# Side-chain substitutions in a minibinder against a PaREP1 family protein

A lone tyrosine was the only aromatic residue in the largely helical binding site on the target, a PaREP1 family protein from Vulcanisaeta. Its partner was a 91-residue minibinder. All structures and outcomes here were computed rather than measured, with each effect judged by comparing predicted interfaces.

Target sequence: MGPDPISLVNTARRDLQTLVNLVSNYERTKDVTILSNIVKLSLSIYDNAINAFLAVKGIRVKDPEHMSQVAHDFIPSEVASADLRDFLIKCLSQTDCNDDYISARIGELGRLVDYVHSVSTHSAIHRGL

Starting binder: SLSPAEEKKKLKKAKEAQKRFAVLVEIYLESQEASKSGEFKSFGLTKKERKSAVKKLKALLKEVKKLKSKNSPEAKKLIKEIKEAIKVAEN

The binder faced the target with its first two helices and the loop between them. Each variant was made from the baseline, meaning the best design up to that point, and all substitutions were in the binder.

## 1. Glu16 and Glu49

The first variant had aspartate in place of Glu16 in helix 1 and glutamine in place of Glu49 in helix 2. Glu16 had grazed target Val32, while Glu49 had rested on target Ile89, close to the like-charged Asp86.

Predicted affinity was much higher, and this became the baseline. Asp16 settled against Val32, and Gln49 hydrogen-bonded to Asp86 while keeping Ile89. The binder's loop also gained contacts. Relief of charge repulsion probably helped, although neither substitution was tested alone.

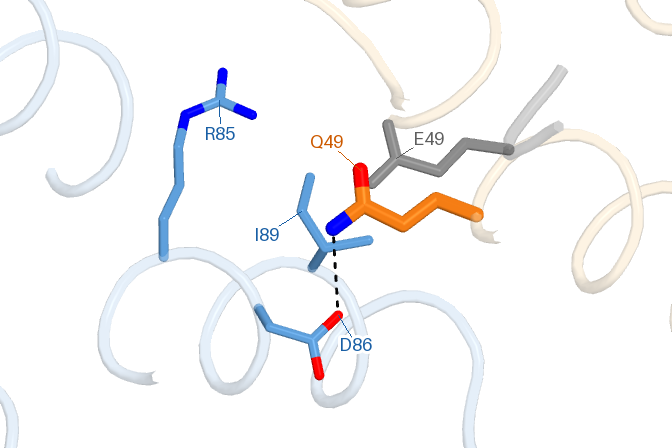
Glutamine (orange) in place of Glu49 (gray), with target Arg85, Asp86 and Ile89 in blue. Here and below, any dashes link polar atoms that lie close in one sampled model; the discussion ignores those that don't recur across predictions.

## 2. Glu26 and Gln49

Glycine in place of Glu26, in helix 1, accompanied tyrosine in place of Gln49. Glu26 had formed a salt bridge with target Lys40, and Gln49 had engaged target Asp86 and Ile89.

The pair was predicted to weaken binding severely. The binder could not be placed reliably, leaving its contacts unknown. A lost charge pair, glycine's poor helix propensity or tyrosine's bulk could have been responsible.

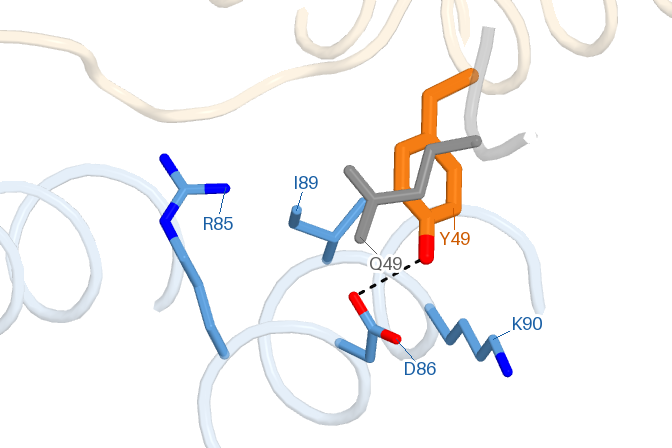
Tyrosine in place of Gln49, with target Asp86, Ile89 and Lys90.

## 3. Val23

This variant carried asparagine in place of Val23, a helix 1 residue that had lain against target Lys40 and Leu92.

It underperformed in silico. Asn23 hydrogen-bonded to target Ser36 but left Leu92, and binder Arg20 lost its hydrogen bond to the Leu92 backbone. The new polar contact apparently did not repay the lost nonpolar packing.

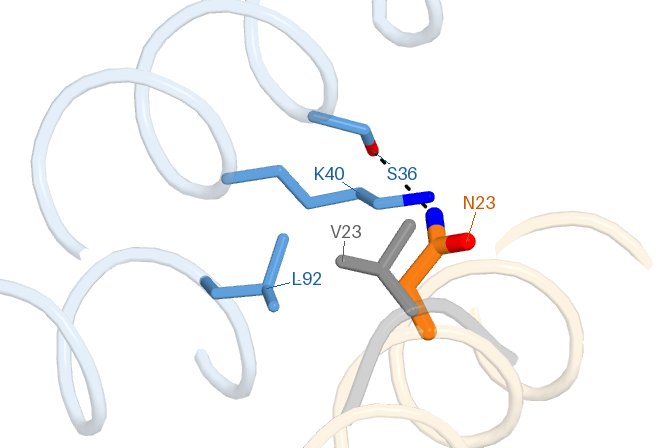
Asparagine in place of Val23, with target Ser36, Lys40 and Leu92.

## 4. Lys19 and Phe21

Helix 1 received isoleucine in place of Lys19 and leucine in place of Phe21. Lys19 had skimmed target Val32, Thr33 and Ser36, and Phe21 had leaned on target Ser93.

The substitutions were predicted to stabilize the complex, and both were carried forward. Ile19 packed against Val32, whereas Leu21 only brushed target Leu92 and Ser93. A nonpolar partner for Val32 was a plausible benefit, though the two effects could not be separated.

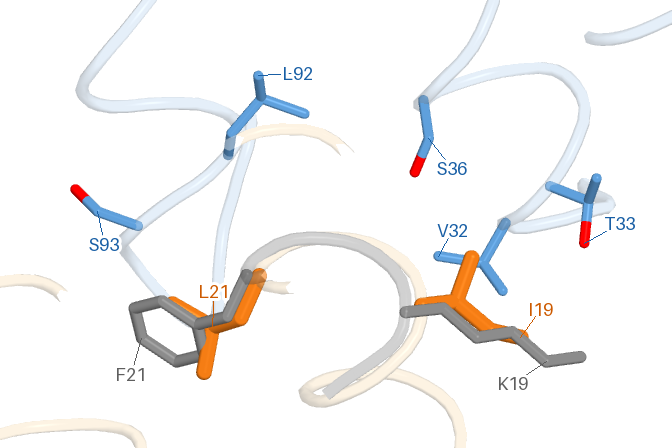
Isoleucine in place of Lys19 and leucine in place of Phe21, with target Val32, Leu92 and Ser93.

## 5. Val23 and Gln49

Next came glutamate in place of Val23 and valine in place of Gln49. On the target, Val23 had touched Ser36, Lys40 and Leu92, and Gln49 had met Asp86 and Ile89.

By the model, this variant was far less likely to bind. No dependable arrangement of the complex emerged. Glutamate may have been costly to bury beside Leu92, and valine's side chain could not hydrogen-bond to Asp86.

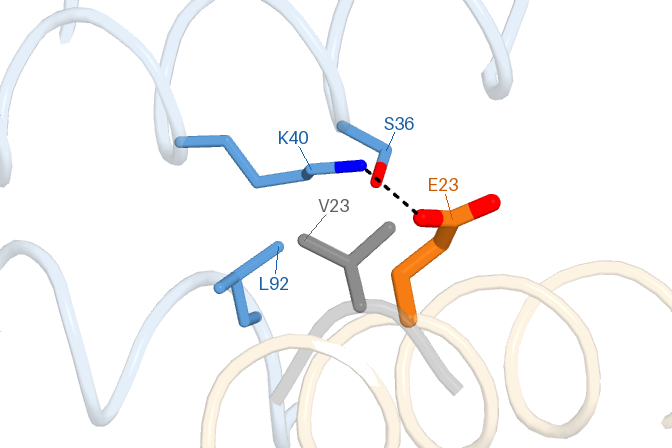
Glutamate in place of Val23, with target Ser36, Lys40 and Leu92.

## 6. Val23

Isoleucine in place of Val23 added one carbon to the side chain lying among target Ser36, Lys40 and Leu92.

Predicted affinity was lower. Ile23 kept Lys40 and Leu92 but no longer met Ser36. Since both side chains are nonpolar and beta-branched, the position seemed sensitive to size.

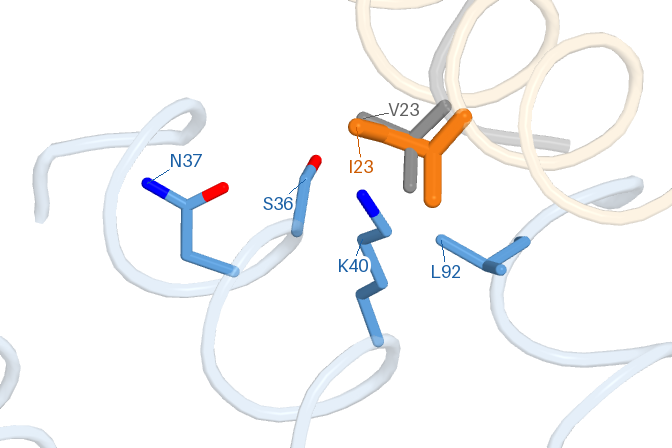
Isoleucine in place of Val23, with target Ser36, Asn37, Lys40 and Leu92.

## 7. Leu24 and Gln49

Valine in place of Leu24 was paired with alanine in place of Gln49. From helix 1, Leu24 had covered target Ile89, Leu92 and Ser93; Gln49 had shared Ile89 and bonded to target Asp86.

The variant underperformed badly in silico. Val24 scarcely reached Ile89 and Ser93, Ala49 made no lasting contact, and binder Lys56 came away from Ser93. Shortening both side chains probably left this target helix poorly covered.

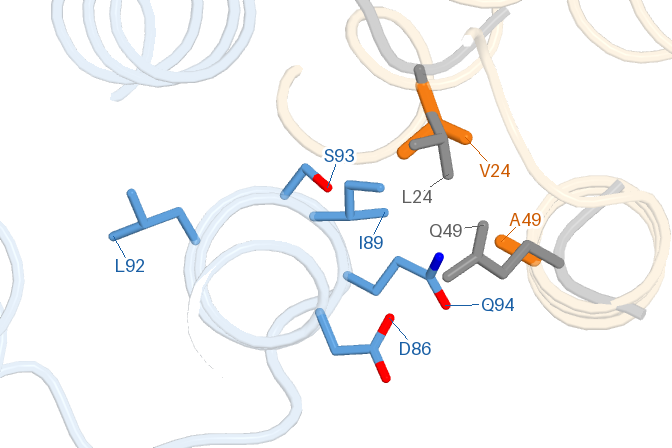
Valine in place of Leu24 and alanine in place of Gln49, with target Asp86, Ile89, Leu92 and Ser93.

## 8. Asp16 and Phe43

This variant combined tryptophan in place of Asp16, which had touched target Val32, with glycine in place of Phe43. In the loop, Phe43 had nestled among target Tyr46, Asp47, Ile50, Asn51, Met67 and Arg85.

The combination was predicted to destabilize the complex greatly. Gly43 retained only a backbone hydrogen bond to Asp47. Trp16 met Val32, but binder Ile19 lost it. Emptying the pocket beside Tyr46 was the likeliest cause, though it was not isolated.

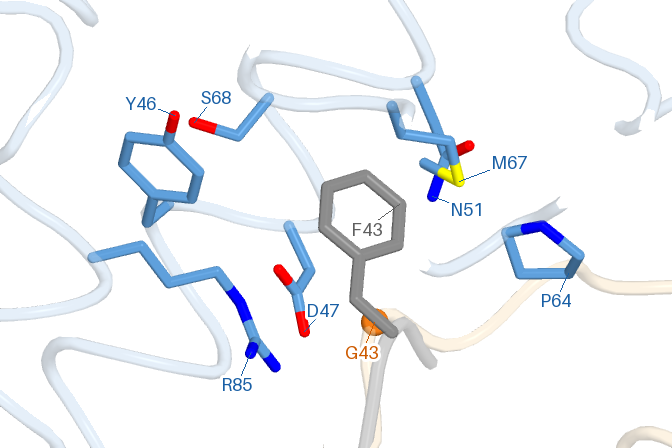
Glycine in place of Phe43, with target Tyr46, Asp47, Met67 and Arg85.

## 9. Glu30 and Phe40

Aspartate went in place of Glu30, another helix 1 salt-bridge partner of target Lys40, and tryptophan in place of Phe40, a loop residue then without a persistent contact.

Predicted affinity was essentially unchanged, and the baseline stood. Asp30 preserved the salt bridge, and Trp40 merely grazed target Asn51. The shorter acid apparently sufficed, while the larger ring found little to do.

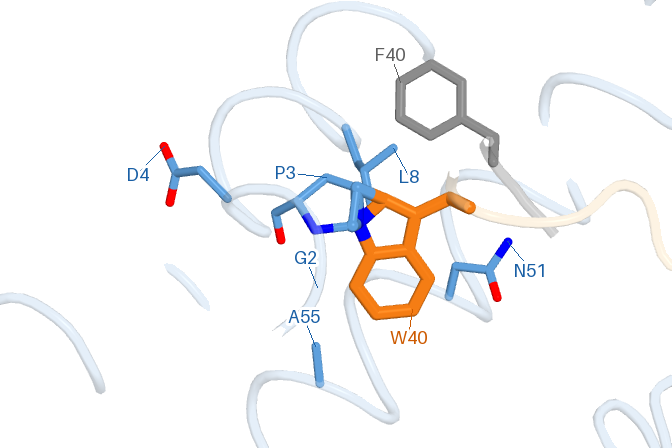
Tryptophan in place of Phe40, with target Leu8, Asn51 and Ala55.

## 10. Ile27 and Phe43

Valine in place of Ile27 came with lysine in place of Phe43. Ile27, in helix 1, had contacted target Lys40, and Phe43 had filled the pocket by target Tyr46.

Binding was predicted to weaken sharply. Val27 touched target Lys40 and Leu43, but Lys43 left the pocket, lying against target Glu65 with a backbone hydrogen bond to Arg85. Binder Gln49 also lost its partners. A flexible, charged chain was probably a poor replacement for the ring.

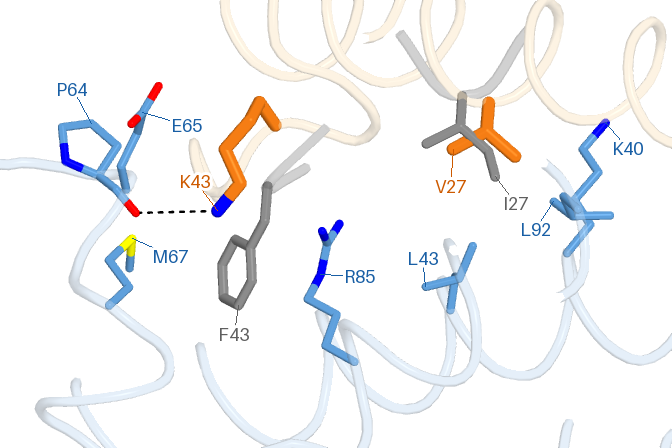
Lysine in place of Phe43 and valine in place of Ile27, with target Lys40, Leu43, Glu65 and Arg85.

## 11. Leu24 and Glu30

The substitutions were tryptophan in place of Leu24 and glutamine in place of Glu30. Leu24 had sat on target Ile89, Leu92 and Ser93, and Glu30 had paired with target Lys40.

Predicted affinity fell steeply. Trp24 kept leucine's partners and added a hydrogen bond to the Ile89 backbone, while Gln30 disengaged. The missing salt bridge may have mattered, as may strain from the bulky ring.

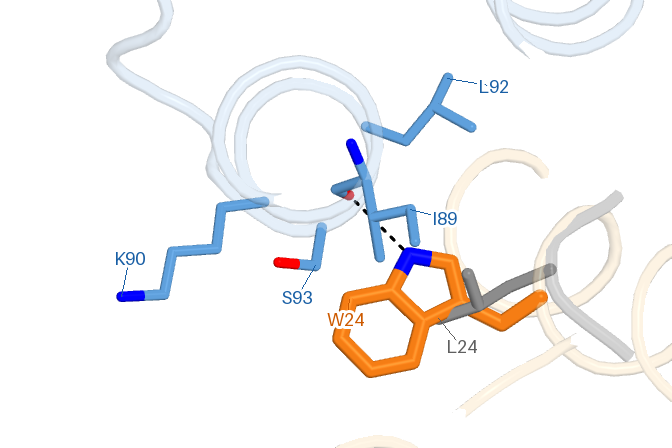
Tryptophan in place of Leu24, with target Ile89, Leu92 and Ser93.

## 12. Arg20

Valine was put in place of Arg20, which had extended from helix 1 to target Val32, Leu92 and Thr95 and hydrogen-bonded to the Gln94 backbone.

The variant roughly matched the baseline in silico and was not kept. Val20 met target Leu35 and Ser93, and binder Val23 gained target Val39, but Val23 and Leu24 both lost Leu92. Gains and losses seemed to cancel.

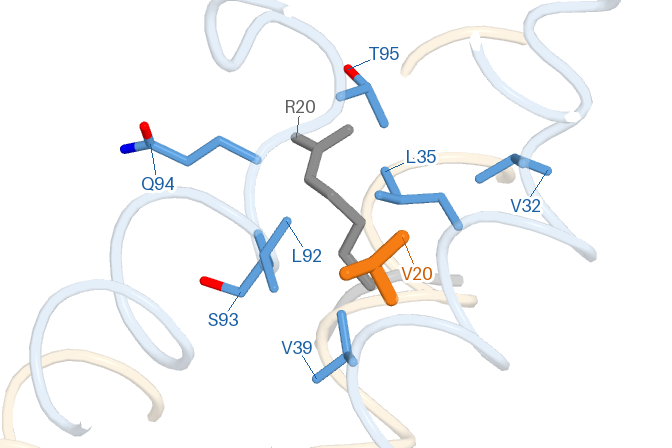
Valine in place of Arg20, with target Val32, Leu35, Leu92 and Ser93.

## 13. Asp16 and Leu45

Serine in place of Asp16 was joined by phenylalanine in place of Leu45. Asp16 had rested on target Val32, and Leu45, in the loop, had lightly touched target Glu65 and Ile89.

The model made this variant much less likely to bind. Ser16 kept Val32, but Phe45 found no stable partner. Binder Phe43 switched its backbone hydrogen bond from target Asp47 to Arg85, and binder Gly44 lost its own to Arg85, suggesting that the new ring had disturbed the loop.

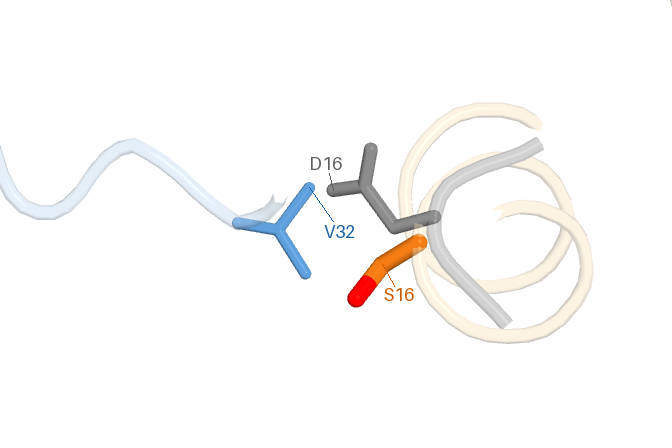
Serine in place of Asp16, with target Val32.

## 14. Leu21

The sole substitution was valine in place of Leu21, which had made glancing contact with target Leu92 and Ser93.

It was predicted to weaken binding. Val21 touched the same residues just as lightly, and binder Lys56 slipped off Ser93. These contacts explained little; valine's lower helix propensity may have contributed.

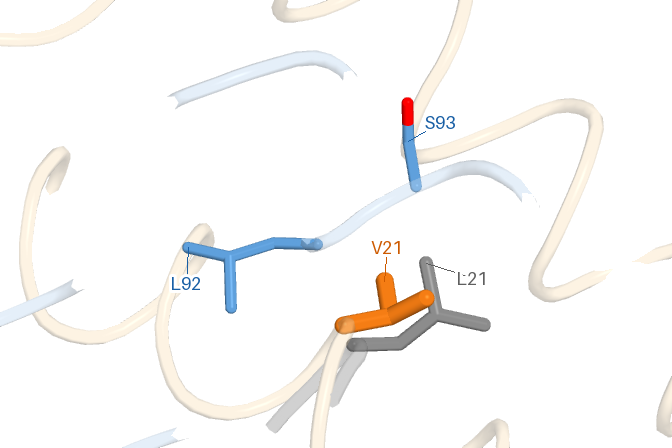
Valine in place of Leu21, with target Leu92 and Ser93.

## 15. Arg20 and Gly44

Tryptophan was introduced in place of both Arg20 and Gly44. Arg20 had reached target Val32, Leu92, Gln94 and Thr95, while the backbone of Gly44, in the loop, had bonded to target Arg85.

The variant underperformed by a wide margin in silico. Trp20 spread over a patch including target Leu35, Val39 and Cys91, and Trp44 lay on target Pro64, Met67 and Arg85. However, binder Ile19, Leu24 and Phe43 lost target Val32, Ile89 and Tyr46, respectively. The large rings probably displaced better-fitting neighbors.

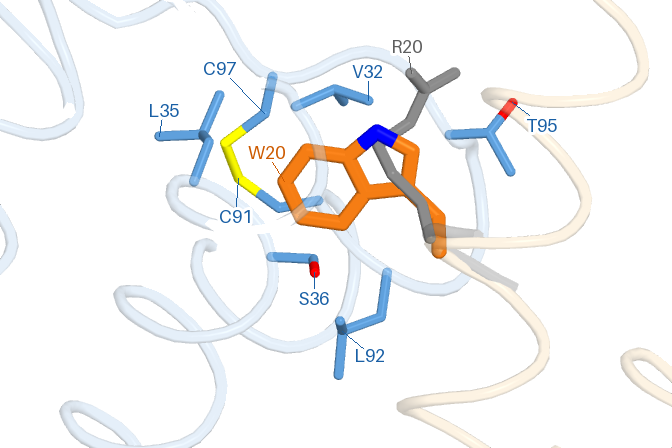
Tryptophan in place of Arg20, with target Val32, Leu35, Cys91 and Leu92.

## 16. Arg20

Methionine in place of Arg20 changed the side chain that had lain along target Val32, Leu92 and Thr95 and bonded to the Gln94 backbone.

This variant outperformed the baseline in silico and replaced it. Met20 gave up the hydrogen bond and fitted among target Val32, Leu35, Ser36, Cys91 and Leu92. This mostly nonpolar patch seemed to suit a chain with more reach than valine and less bulk than tryptophan.

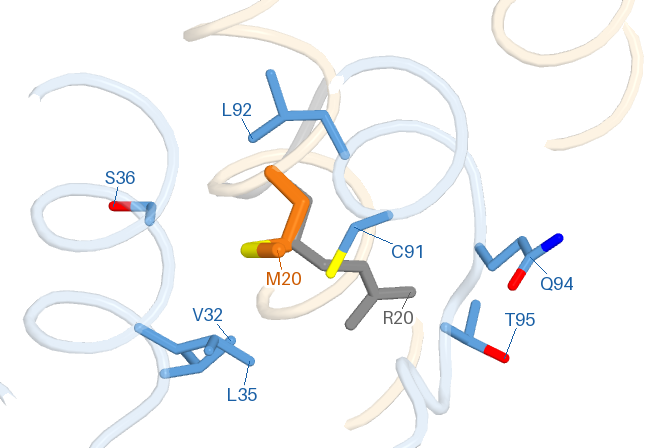
Methionine in place of Arg20, with target Val32, Leu35, Cys91 and Leu92.

## 17. Val23 and Glu30

Leucine in place of Val23 was combined with asparagine in place of Glu30. Val23 had contacted target Lys40 and Leu92, and Glu30 had formed a salt bridge with that lysine.

The pair was predicted to destabilize the complex. Leu23 added target Ser36, but Asn30 held no contact and binder Ile19 lost target Val32. Either extra bulk or the missing charge could have accounted for the result.

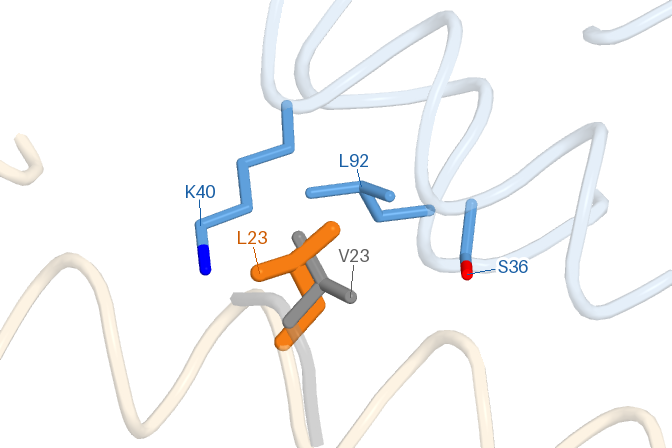
Leucine in place of Val23, with target Ser36, Lys40 and Leu92.

## 18. Phe40 and Lys41

The loop received leucine in place of Phe40 and glutamate in place of Lys41. In this baseline, Phe40 had lain against target Pro64 and Met67, and Lys41 had brushed target Asp47 and Asn51.

Predicted affinity stayed about level, and neither substitution was retained. Leu40 only skimmed Asn51, to which Glu41 made a backbone hydrogen bond. These side chains appeared to be peripheral.

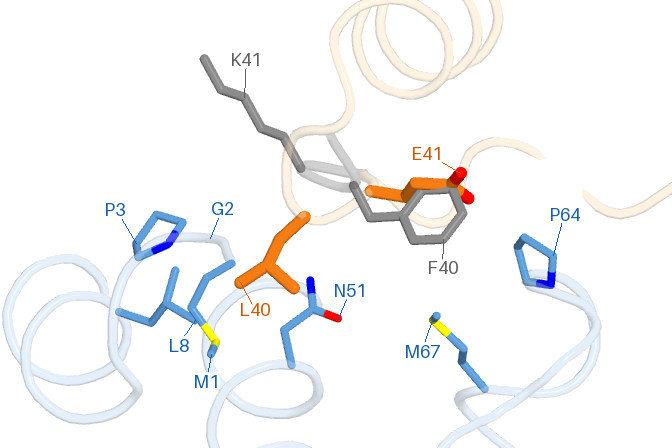
Leucine in place of Phe40 and glutamate in place of Lys41, with target Asn51, Pro64 and Met67.

## What the predictions favored

The best design was variant 16, with a predicted affinity far above that of the starting binder and a confidently modelled interface. It had acquired Asp16, Ile19, Met20, Leu21 and Gln49.

Final binder: SLSPAEEKKKLKKAKDAQIMLAVLVEIYLESQEASKSGEFKSFGLTKKQRKSAVKKLKALLKEVKKLKSKNSPEAKKLIKEIKEAIKVAEN

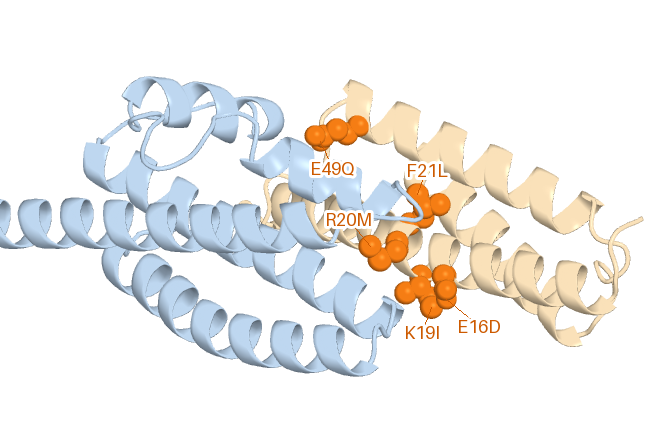
The final complex, with the target pale blue, the binder pale orange and the side chains that differ from the start as orange spheres.

Along binder helix 1, the predictions favored nonpolar side chains of closely matched size: methionine at 20 between target Leu35 and Leu92, compact valine at 23, and leucine at 24 over target Ile89, Leu92 and Ser93. Isoleucine at 19 and leucine at 21 were favored together. In the loop, the preference was for phenylalanine at 43, beside target Tyr46, while binder positions 40 and 41 tolerated change.

Around this core, the model preferred acids at binder positions 26 and 30 facing target Lys40, and a neutral hydrogen-bonding glutamine at 49 facing target Asp86. These preferences, like those at 24 and 43, rested on paired substitutions and were therefore less certain.

The predictions argued against polar or larger residues at binder position 23, valine at 21, an acid at 49 and loss of the ring at 43. They also disfavored variants with large aromatics at 20, 24, 44 or 45, even when those rings made new contacts.